# A nanobody against a DUF3168 protein, swap by swap

An aspartate on a helix, surrounded by other acidic side chains, marks this site on a DUF3168 domain-containing protein from Cyclobacteriaceae. Every structure and binding outcome here was predicted by a model, and none was measured.

Target: MSIEEIIYNVLSESEDLKSIFGDNIHPLTSKKQKLPALMYTIFLTDVNHSKNSKSIMDIYTLRLHIFSEDYKEVIDAVDIIKELLDYKELVDDDNNILIDLIRFISYTDEYEEKPELFNRSIDFSIHKVN

Starting nanobody: QVQLQESGGGLVQAGGSLRLSCAASGTTDSISYAGWYRQAPGKERELVASIYYTGRTNYADSVKGRFTISRDNAKNTVYLQMNSLKPEDTAVYYCAVELLSKTLRLHVRLYWGQGTQVTVSS

Modelled complex:
């Protein structure tokens, strides 16, 4: 199961996120979207190797982009996302570890020129042992 | 082991009131989502009211204006205040919660209570 599939399942199944975004939770796209929207990108940012093997741990950056015409929705979404993801291990239904650690990094401020469109990004690191 | 204890059901006359409680025990995890559901004999279980991490609430049309969901985070407890009860509200009421755990699950896990009977006589 890919890291993209794992993140999609976690975000899309959250009752709290659905209460704001409904089904409008998906990878970042250039296509116009209804608001509010939660979009995300995942980048492989570091790969740790032993001398004699392939990678023993991969570090990804998860960036979530929150778009809304309502500032309160943005603030609420940030709070929900932090409580959902920060300092978590992730397991499947059989308690097998899929992600060893998700950790909050920072907010990335994004300024909007257009009237009443709020946009905020929040970054997490994802640590996956191979 | 996580347990939900439901209480507050019983027999009441039409027009009366009841307050249901659902307390989560066996965990230090906080409630993020909570819902009250009901099931009358021969019918499917239906969502009656829900409360989210942010405090936002939602209600089935059949109970709007009569029922109020709330929670007490310090007690890890969810309430359903039921006013102006009708015989049609007769059902087993169940609470379901999602908990904020240190271990995130690939698929959401809802914890369910065993149910409490509410009977509204005419």
């Amino acid at each position: 199961m890919s890291i993209e599939e794992i993140i999609y399942n976690v975000l899309s199944e959250s009752e709290d996120l659905k209460s704001i975004f409904g089904d409008n939770i998906h990878p970042l796209t250039s296509k116009k979207q209804k608001l509010p929207a939660l979009m995300y990108t995942i980048f492989l940012t570091d790969v740790n190797h032993s001398k004699n093997s392939k990678s023993i741990m991969d570090i990804y950056t998860l960036r979530l982009h929150i778009f809304s015409e309502d500032y309160k929705e943005v603030i609420d979404a940030v709070d929900i996302i932090k409580e959902l993801l920060d300092y978590k291990e992730l397991v499947d239904d059989d308690n097998n570890i899929l992600i060893d650690l998700i950790r909050f990094i920072s907010y990335t401020d994004e300024y909007e020129e257009k009237p009443e469109l709020f946009n905020r990004s929040i970054d997490f690191s994802i640590h996956k042992v191979n | 082991q996580v347990q939900l204890q439901e209480s507050g059901g019983g027999l009441v006359q039409a027009g009366g009131s009841l307050r249901l409680s659902c307390a989560a025990s066996g965990t230090t995890d906080s409630i993020s989502y909570a819902g009250w559901y009901r099931q009358a004999p021969g019918k499917e279980r239906e969502l009656v009211a829900s409360i989210y991490y942010t405090g936002r609430t939602n209600y089935a049309d059949s109970v709007k204006g009569r029922f109020t969901i709330s929670r007490d985070n310090a007690k890890n407890t969810v309430y359903l205040q039921m006013n102006s009860l009708k015989p049609e509200d007769t059902a087993v009421y169940y609470c379901a919660v999602e908990l904020l755990s240190k271990t995130l699950r690939l698929h959401v896990r809802l914890y369910w209570g065993q149910g409490t009977q509410v009977t509204v006589s005419s």

Numbering is sequential along each chain, with no antibody scheme. Swapped residues are the binder's, and the residues they contact are the target's.

## L106N

Leu106 in CDR3 packed against Met1, Ile6, Asn9, Asp92 and Leu98. The predicted result was a large loss relative to the starting design. No reliable pose emerged, probably because a small polar amide suits this largely hydrophobic patch poorly.

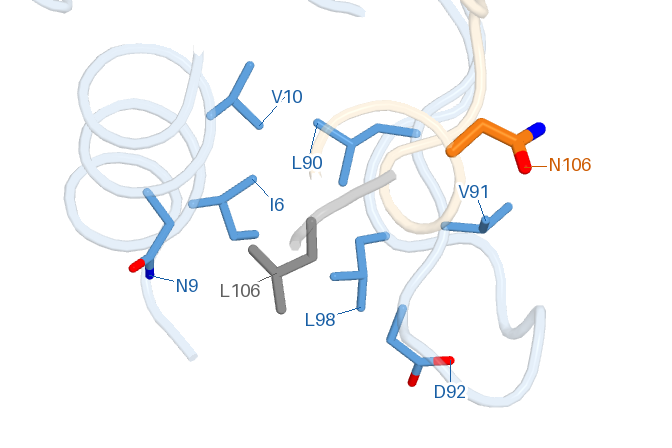
L106N overlaid on the earlier pose near Ile6 and Leu98, with the old side chain gray, the new one orange and target residues blue. These views use one predicted model apiece and draw its polar contacts as dashes; the discussion ignores those that don't recur across predictions.

## T54V/L106Y

Thr54 in CDR2 touched Asp76 and Ile80, while Leu106 occupied the Met1 patch. Per the model, binding moved neither up nor down. Valine kept threonine's partners and tyrosine most of leucine's, suggesting room for a ring. Neither swap was kept.

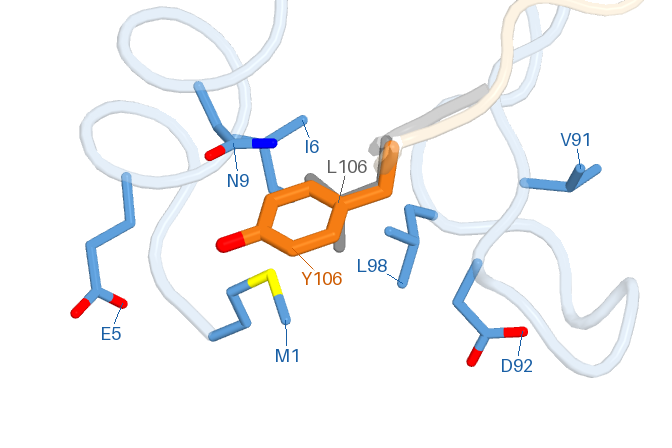
L106Y beside target Met1, Ile6 and Asn9.

## Y52F/Y53R/R56T/H107F

In CDR2, Tyr52 touched Glu15, Asp16 and Ser19, Tyr53 touched Asp16, Asp79, Ile80 and Glu83, and Arg56 hydrogen-bonded to Ser19's backbone. His107 bonded to Glu13. This mutant lost much of its predicted affinity. Arg53 formed a salt bridge with Glu83 but left Ile80, and the Ser19 and Glu13 bonds disappeared, possibly outweighing the bridge.

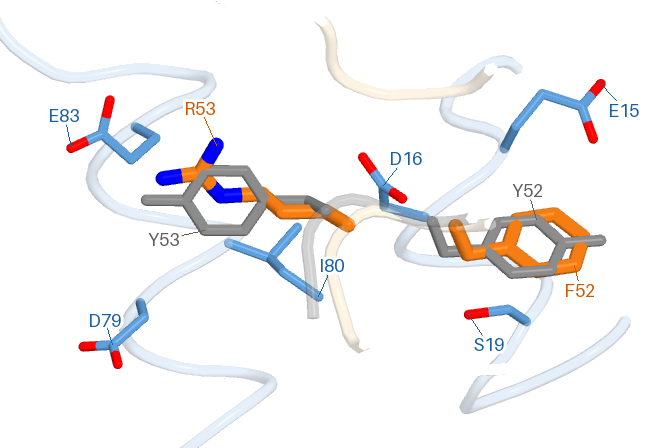
Y53R and Y52F near target Asp16, Ile80 and Glu83.

## Y53R/R56I/S101A/R105K

Tyr53 and Arg56 began as above, Ser101's backbone bonded to Lys88, and Arg105 contacted Val91 and Asn95. Computed binding fell short of the starting design. Ala101 kept the backbone bond, but Ile56 and Lys105 made little contact. Again, the Glu83 salt bridge apparently could not compensate.

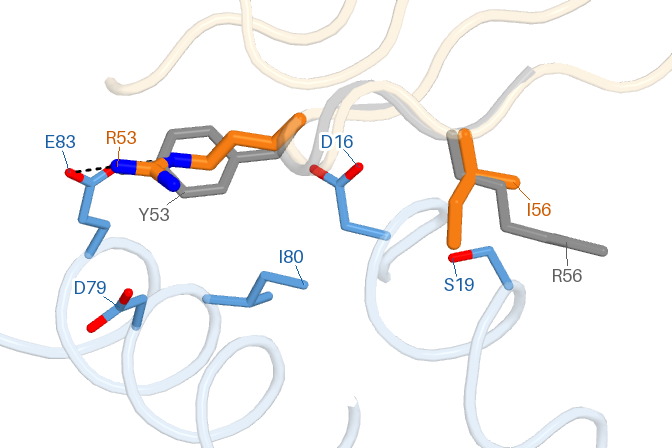
Y53R and R56I near target Ser19, Ile80 and Glu83.

## E98Q

Glu98 in CDR3 sat near the like-charged Asp16. Per the model, binding moved upward. Glutamine hydrogen-bonded to the backbones of Glu13 and Glu15, probably replacing repulsion with attraction at little change in size. This became the best design so far.

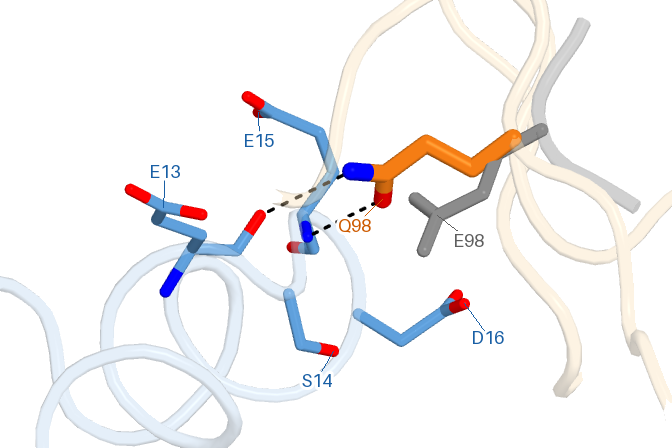
E98Q beside target Glu13, Glu15 and Asp16.

## Y52L/Y53V/L106Y/L110T

Tyr52 and Tyr53 flanked Asp16, Leu106 lay against Met1 and Ile6, and Leu110 grazed Glu15. The mutant gained predicted affinity, and all four swaps were carried forward. Leu52 reached Ile20, Val53 retained Asp16 and Ile80, and Tyr106 bonded to Asn9. The binder's Arg56 gained a salt bridge to Glu73. Smaller side chains may have let CDR2 settle, though no swap was isolated.

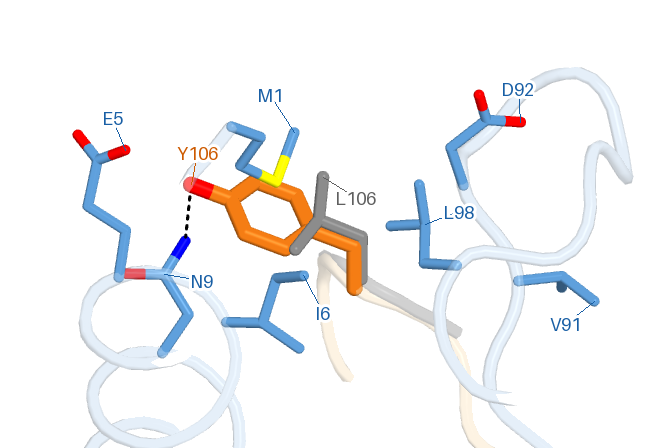
L106Y among target Met1, Asn9 and Leu98.

## Y33H/V53I/L100Q/T110V

Tyr33 in CDR1 covered Glu15 and Asp16, Val53 touched Asp16 and Ile80, Leu100 touched Glu83, and Thr110 grazed Glu15. The prediction was a large loss against the best design so far. Gln100 bonded to Glu83, but Ile53 lost Ile80 and its backbone bond to Asp16, which may have loosened CDR2.

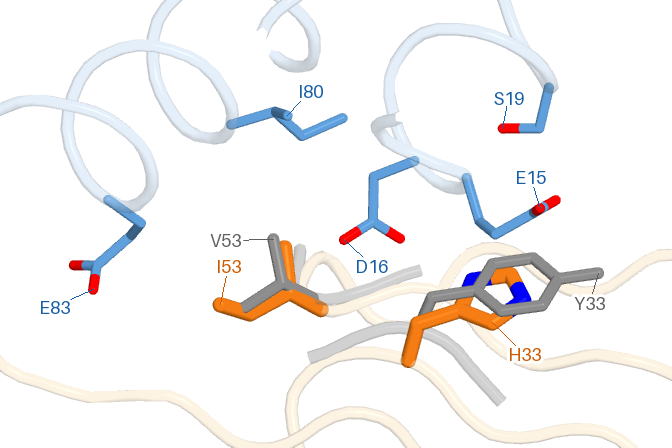
V53I and Y33H near target Glu15, Asp16 and Ile80.

## T54V/L100Y

Thr54 rested on Asp76 and Ile80, and Leu100 on Glu83 alone. Modelled binding moved upward, and both swaps were kept. Val54 added Asp79. Tyr100 hydrogen-bonded to Ser14 and Asp16 while packing against Asp16, Glu83 and Leu84. Since T54V had appeared in a neutral pair, tyrosine's reach and hydroxyl are the likelier explanation, though this is unproven.

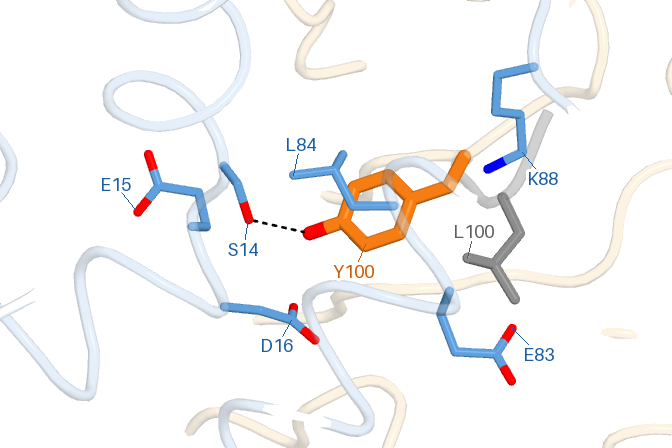
L100Y among target Ser14, Asp16, Glu83 and Leu84.

## V54H/L104I

Val54 touched Asp76, Asp79 and Ile80. Leu104 packed against Leu90 and paired its backbone with Glu89 and Val91. Predicted affinity dropped sharply. Ile104 gained neighbours, but His54 traded Asp76 for Glu83, and the binder's Tyr100 lost Ser14, Asp16 and Leu84. Either swap may have disturbed that ring's seating.

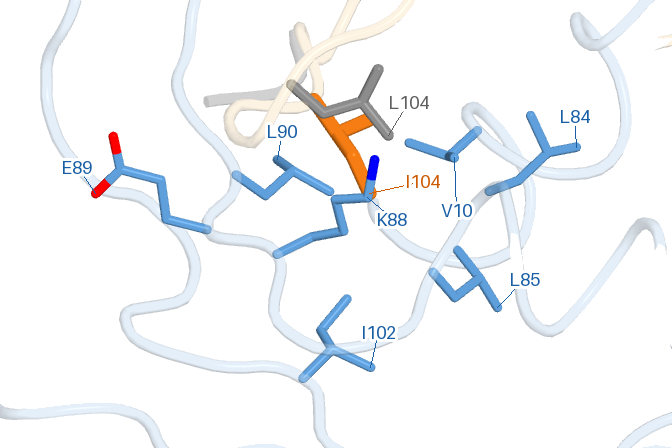
L104I near target Val10, Leu85 and Leu90.

## Y33F

Tyr33 lay over Glu15 and Asp16. The computed result was parity with the best design so far. Phenylalanine kept both contacts, so the hydroxyl seemed dispensable. The swap was not adopted.

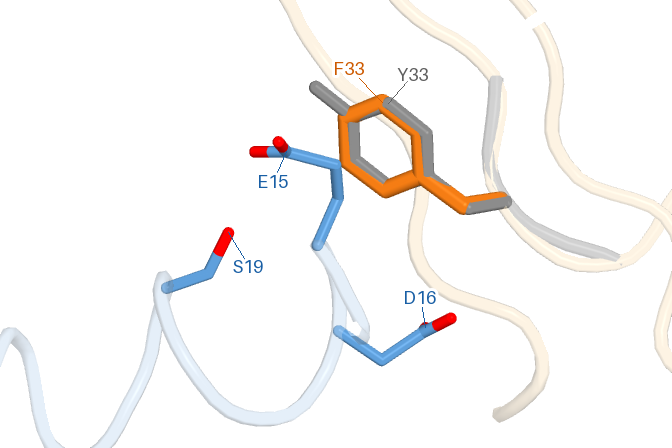
Y33F beside target Glu15 and Asp16.

## S32E/S50A/V54G/L104I

Ser32 had no stable partner, Ser50 grazed Ser19, Val54 touched Ile80 and two aspartates, and Leu104 touched Leu90. Per the model, binding moved far downward. With no dependable pose, contacts cannot explain it. Extra negative charge near an acidic surface and glycine's missing side chain are plausible causes.

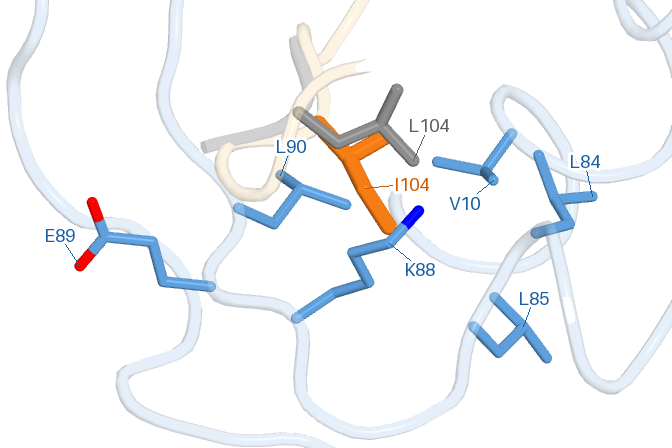
L104I near target Val10, Lys88 and Leu90.

## Y33F/R56Y/K102R/R105N

Tyr33 covered Glu15 and Asp16, Arg56 formed salt bridges with Glu73 and Asp76, Lys102 touched Tyr87, and Arg105 bonded to Asp92, Asp93 and Asn95. The mutant kept its predicted affinity and was not adopted. Tyr56 lost both bridges, Asn105 held only Asp93, and Arg102 bonded to Tyr87's backbone. The lost interactions were perhaps minor, or offset.

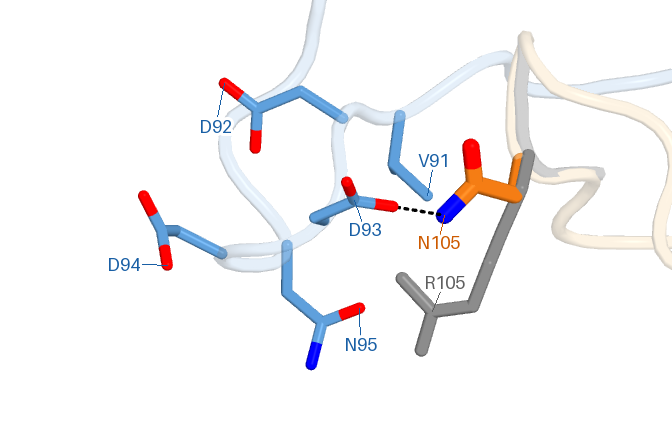
R105N beside target Asp92, Asp93 and Asn95.

## L104T/Y106V

Leu104 touched Leu90, and Tyr106 touched Met1, Asn9, Asp92 and Leu98. The modelled result was a loss. Both replacements kept their backbone pairing with the target strand, but Val106 left Asn9, and the binder's Tyr100 lost Ser14 and Asp16. Shorter, branched side chains may have shifted the loop.

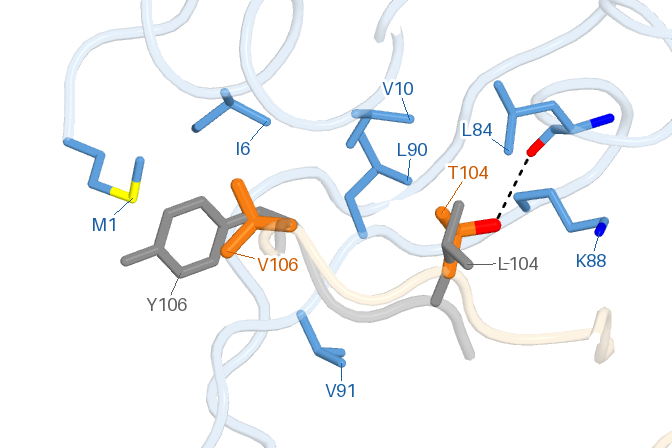
Y106V and L104T near target Met1, Val10 and Leu90.

## L52I/R56I/R105K/Y106A

Leu52 touched Asp16 and Ser19, Arg56 paired with Glu73 and Asp76, Arg105 bonded around Asp93, and Tyr106 filled the Met1 patch. Predicted binding moved steeply downward. Ala106 packed only against Met1, and the salt bridges vanished. Emptying the patch probably contributed, though four swaps blur the cause.

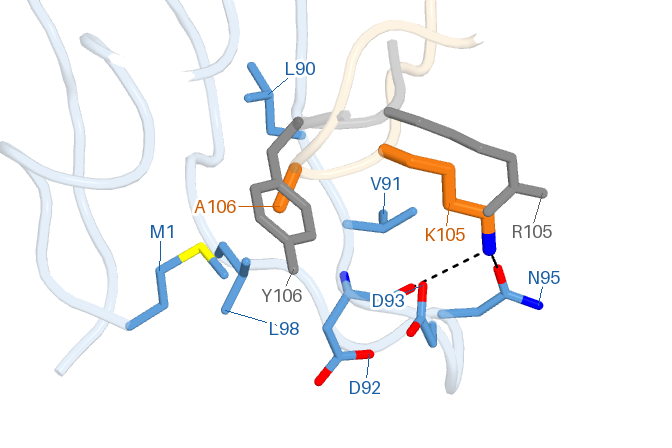
Y106A and R105K near target Met1, Asn95 and Leu98.

## R105K

Arg105 bonded to Asn95 and the backbones of Asp92 and Asp93. This mutant held its predicted affinity. Lysine retained the Asp93 and Asn95 bonds, which apparently sufficed. The best design so far kept its arginine.

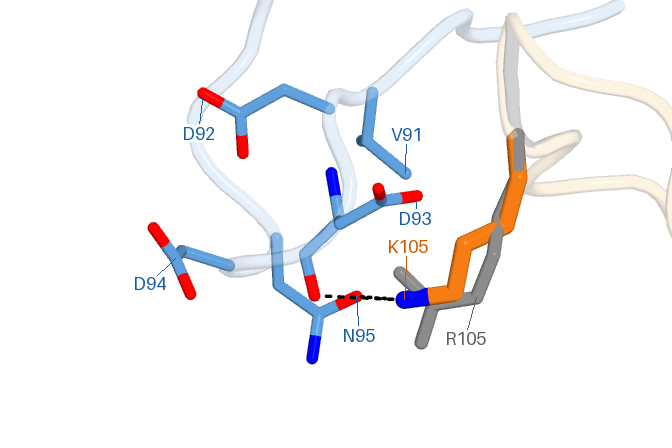
R105K beside target Asp92, Asp93 and Asn95.

## L104I/V108Y

Leu104 touched Leu90, while Val108 packed against Val10 and Glu13. The computed result was a loss. Tyr108 left Val10 and reached Ser14 and Leu84, perhaps crowding the binder's Tyr100, which lost Ser14 and Asp16. However, those contacts had also vanished with V54H/L104I, so isoleucine could be responsible.

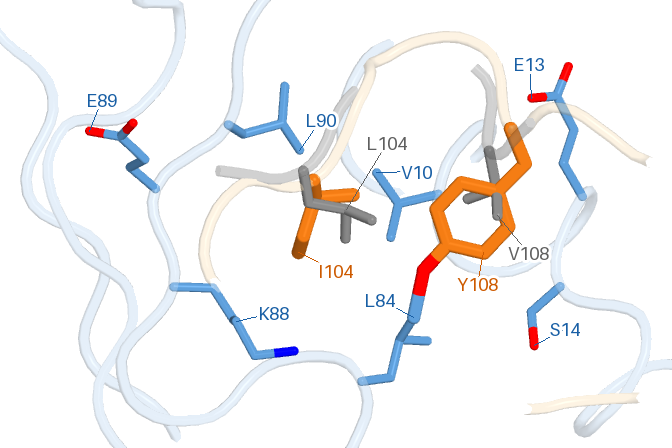
L104I and V108Y near target Val10, Ser14 and Leu84.

## Y33N/T103I

Tyr33 covered Glu15 and Asp16, and Thr103 bonded to Glu89 and touched Val91. Per the model, binding moved far downward. No trustworthy pose remained. Removing the ring, threonine's hydroxyl or both could account for it.

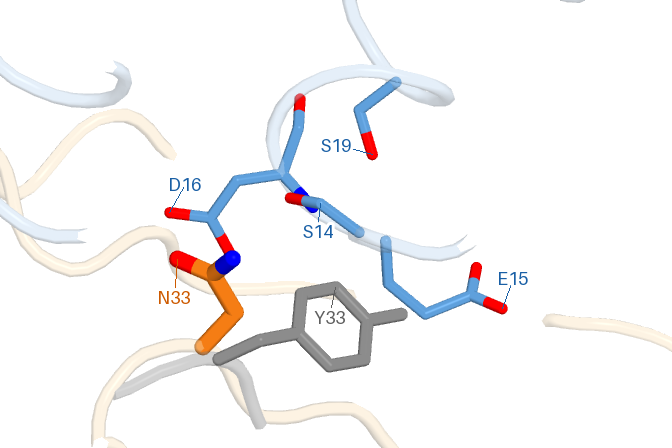
Y33N overlaid on the earlier pose near target Glu15 and Asp16.

## V108T

Val108 packed against Val10 and Glu13. The mutant lost predicted affinity. Threonine kept the backbone bond to Glu13 but left Val10, and the binder's Tyr100 lost Ser14 and Asp16. As the two side chains are similar in shape, this spot probably prefers a nonpolar one.

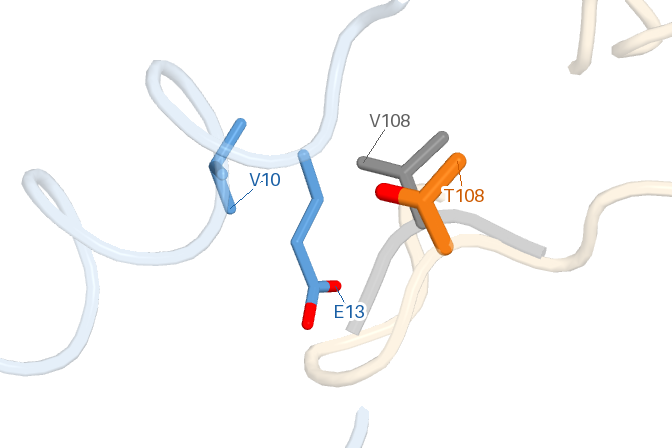
V108T beside target Val10 and Glu13.

## The overall best design

The best design carried Y52L/Y53V/T54V/E98Q/L100Y/L106Y/L110T. Its predicted binding was far better than the start's, with a confidently modelled interface.

Final sequence: QVQLQESGGGLVQAGGSLRLSCAASGTTDSISYAGWYRQAPGKERELVASILVVGRTNYADSVKGRFTISRDNAKNTVYLQMNSLKPEDTAVYYCAVQLYSKTLRYHVRTYWGQGTQVTVSS

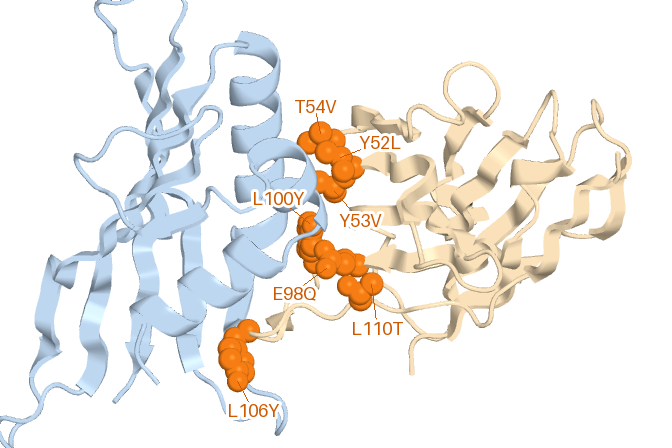
The whole final complex, with the target pale blue, the binder pale orange and changed side chains as orange spheres.

## What this target wants

The predictions favored a CDR3 whose backbone at 102, 104 and 106 paired with the target strand at Glu89 and Val91. On the binder, they favored leucine at 104, leucine or tyrosine at 106 for the Met1 patch, and valine at 108 against Val10.

Around the target's Asp16, they favored neutral glutamine at 98, tyrosine at 100 and a tyrosine or phenylalanine ring at 33. Compact hydrophobic residues suited 52 to 54, although these were only changed in combinations. Positions 56 and 105 looked more tolerant.

The predictions argued against an acid at 98, asparagine at 106 and threonine at 108. Less certainly, they disfavored arginine at 53, isoleucine at 104 and small residues at 106. Several mutants with weaker predicted binding had lost the bonds from the binder's Tyr100 to Ser14 and Asp16, so those look worth preserving.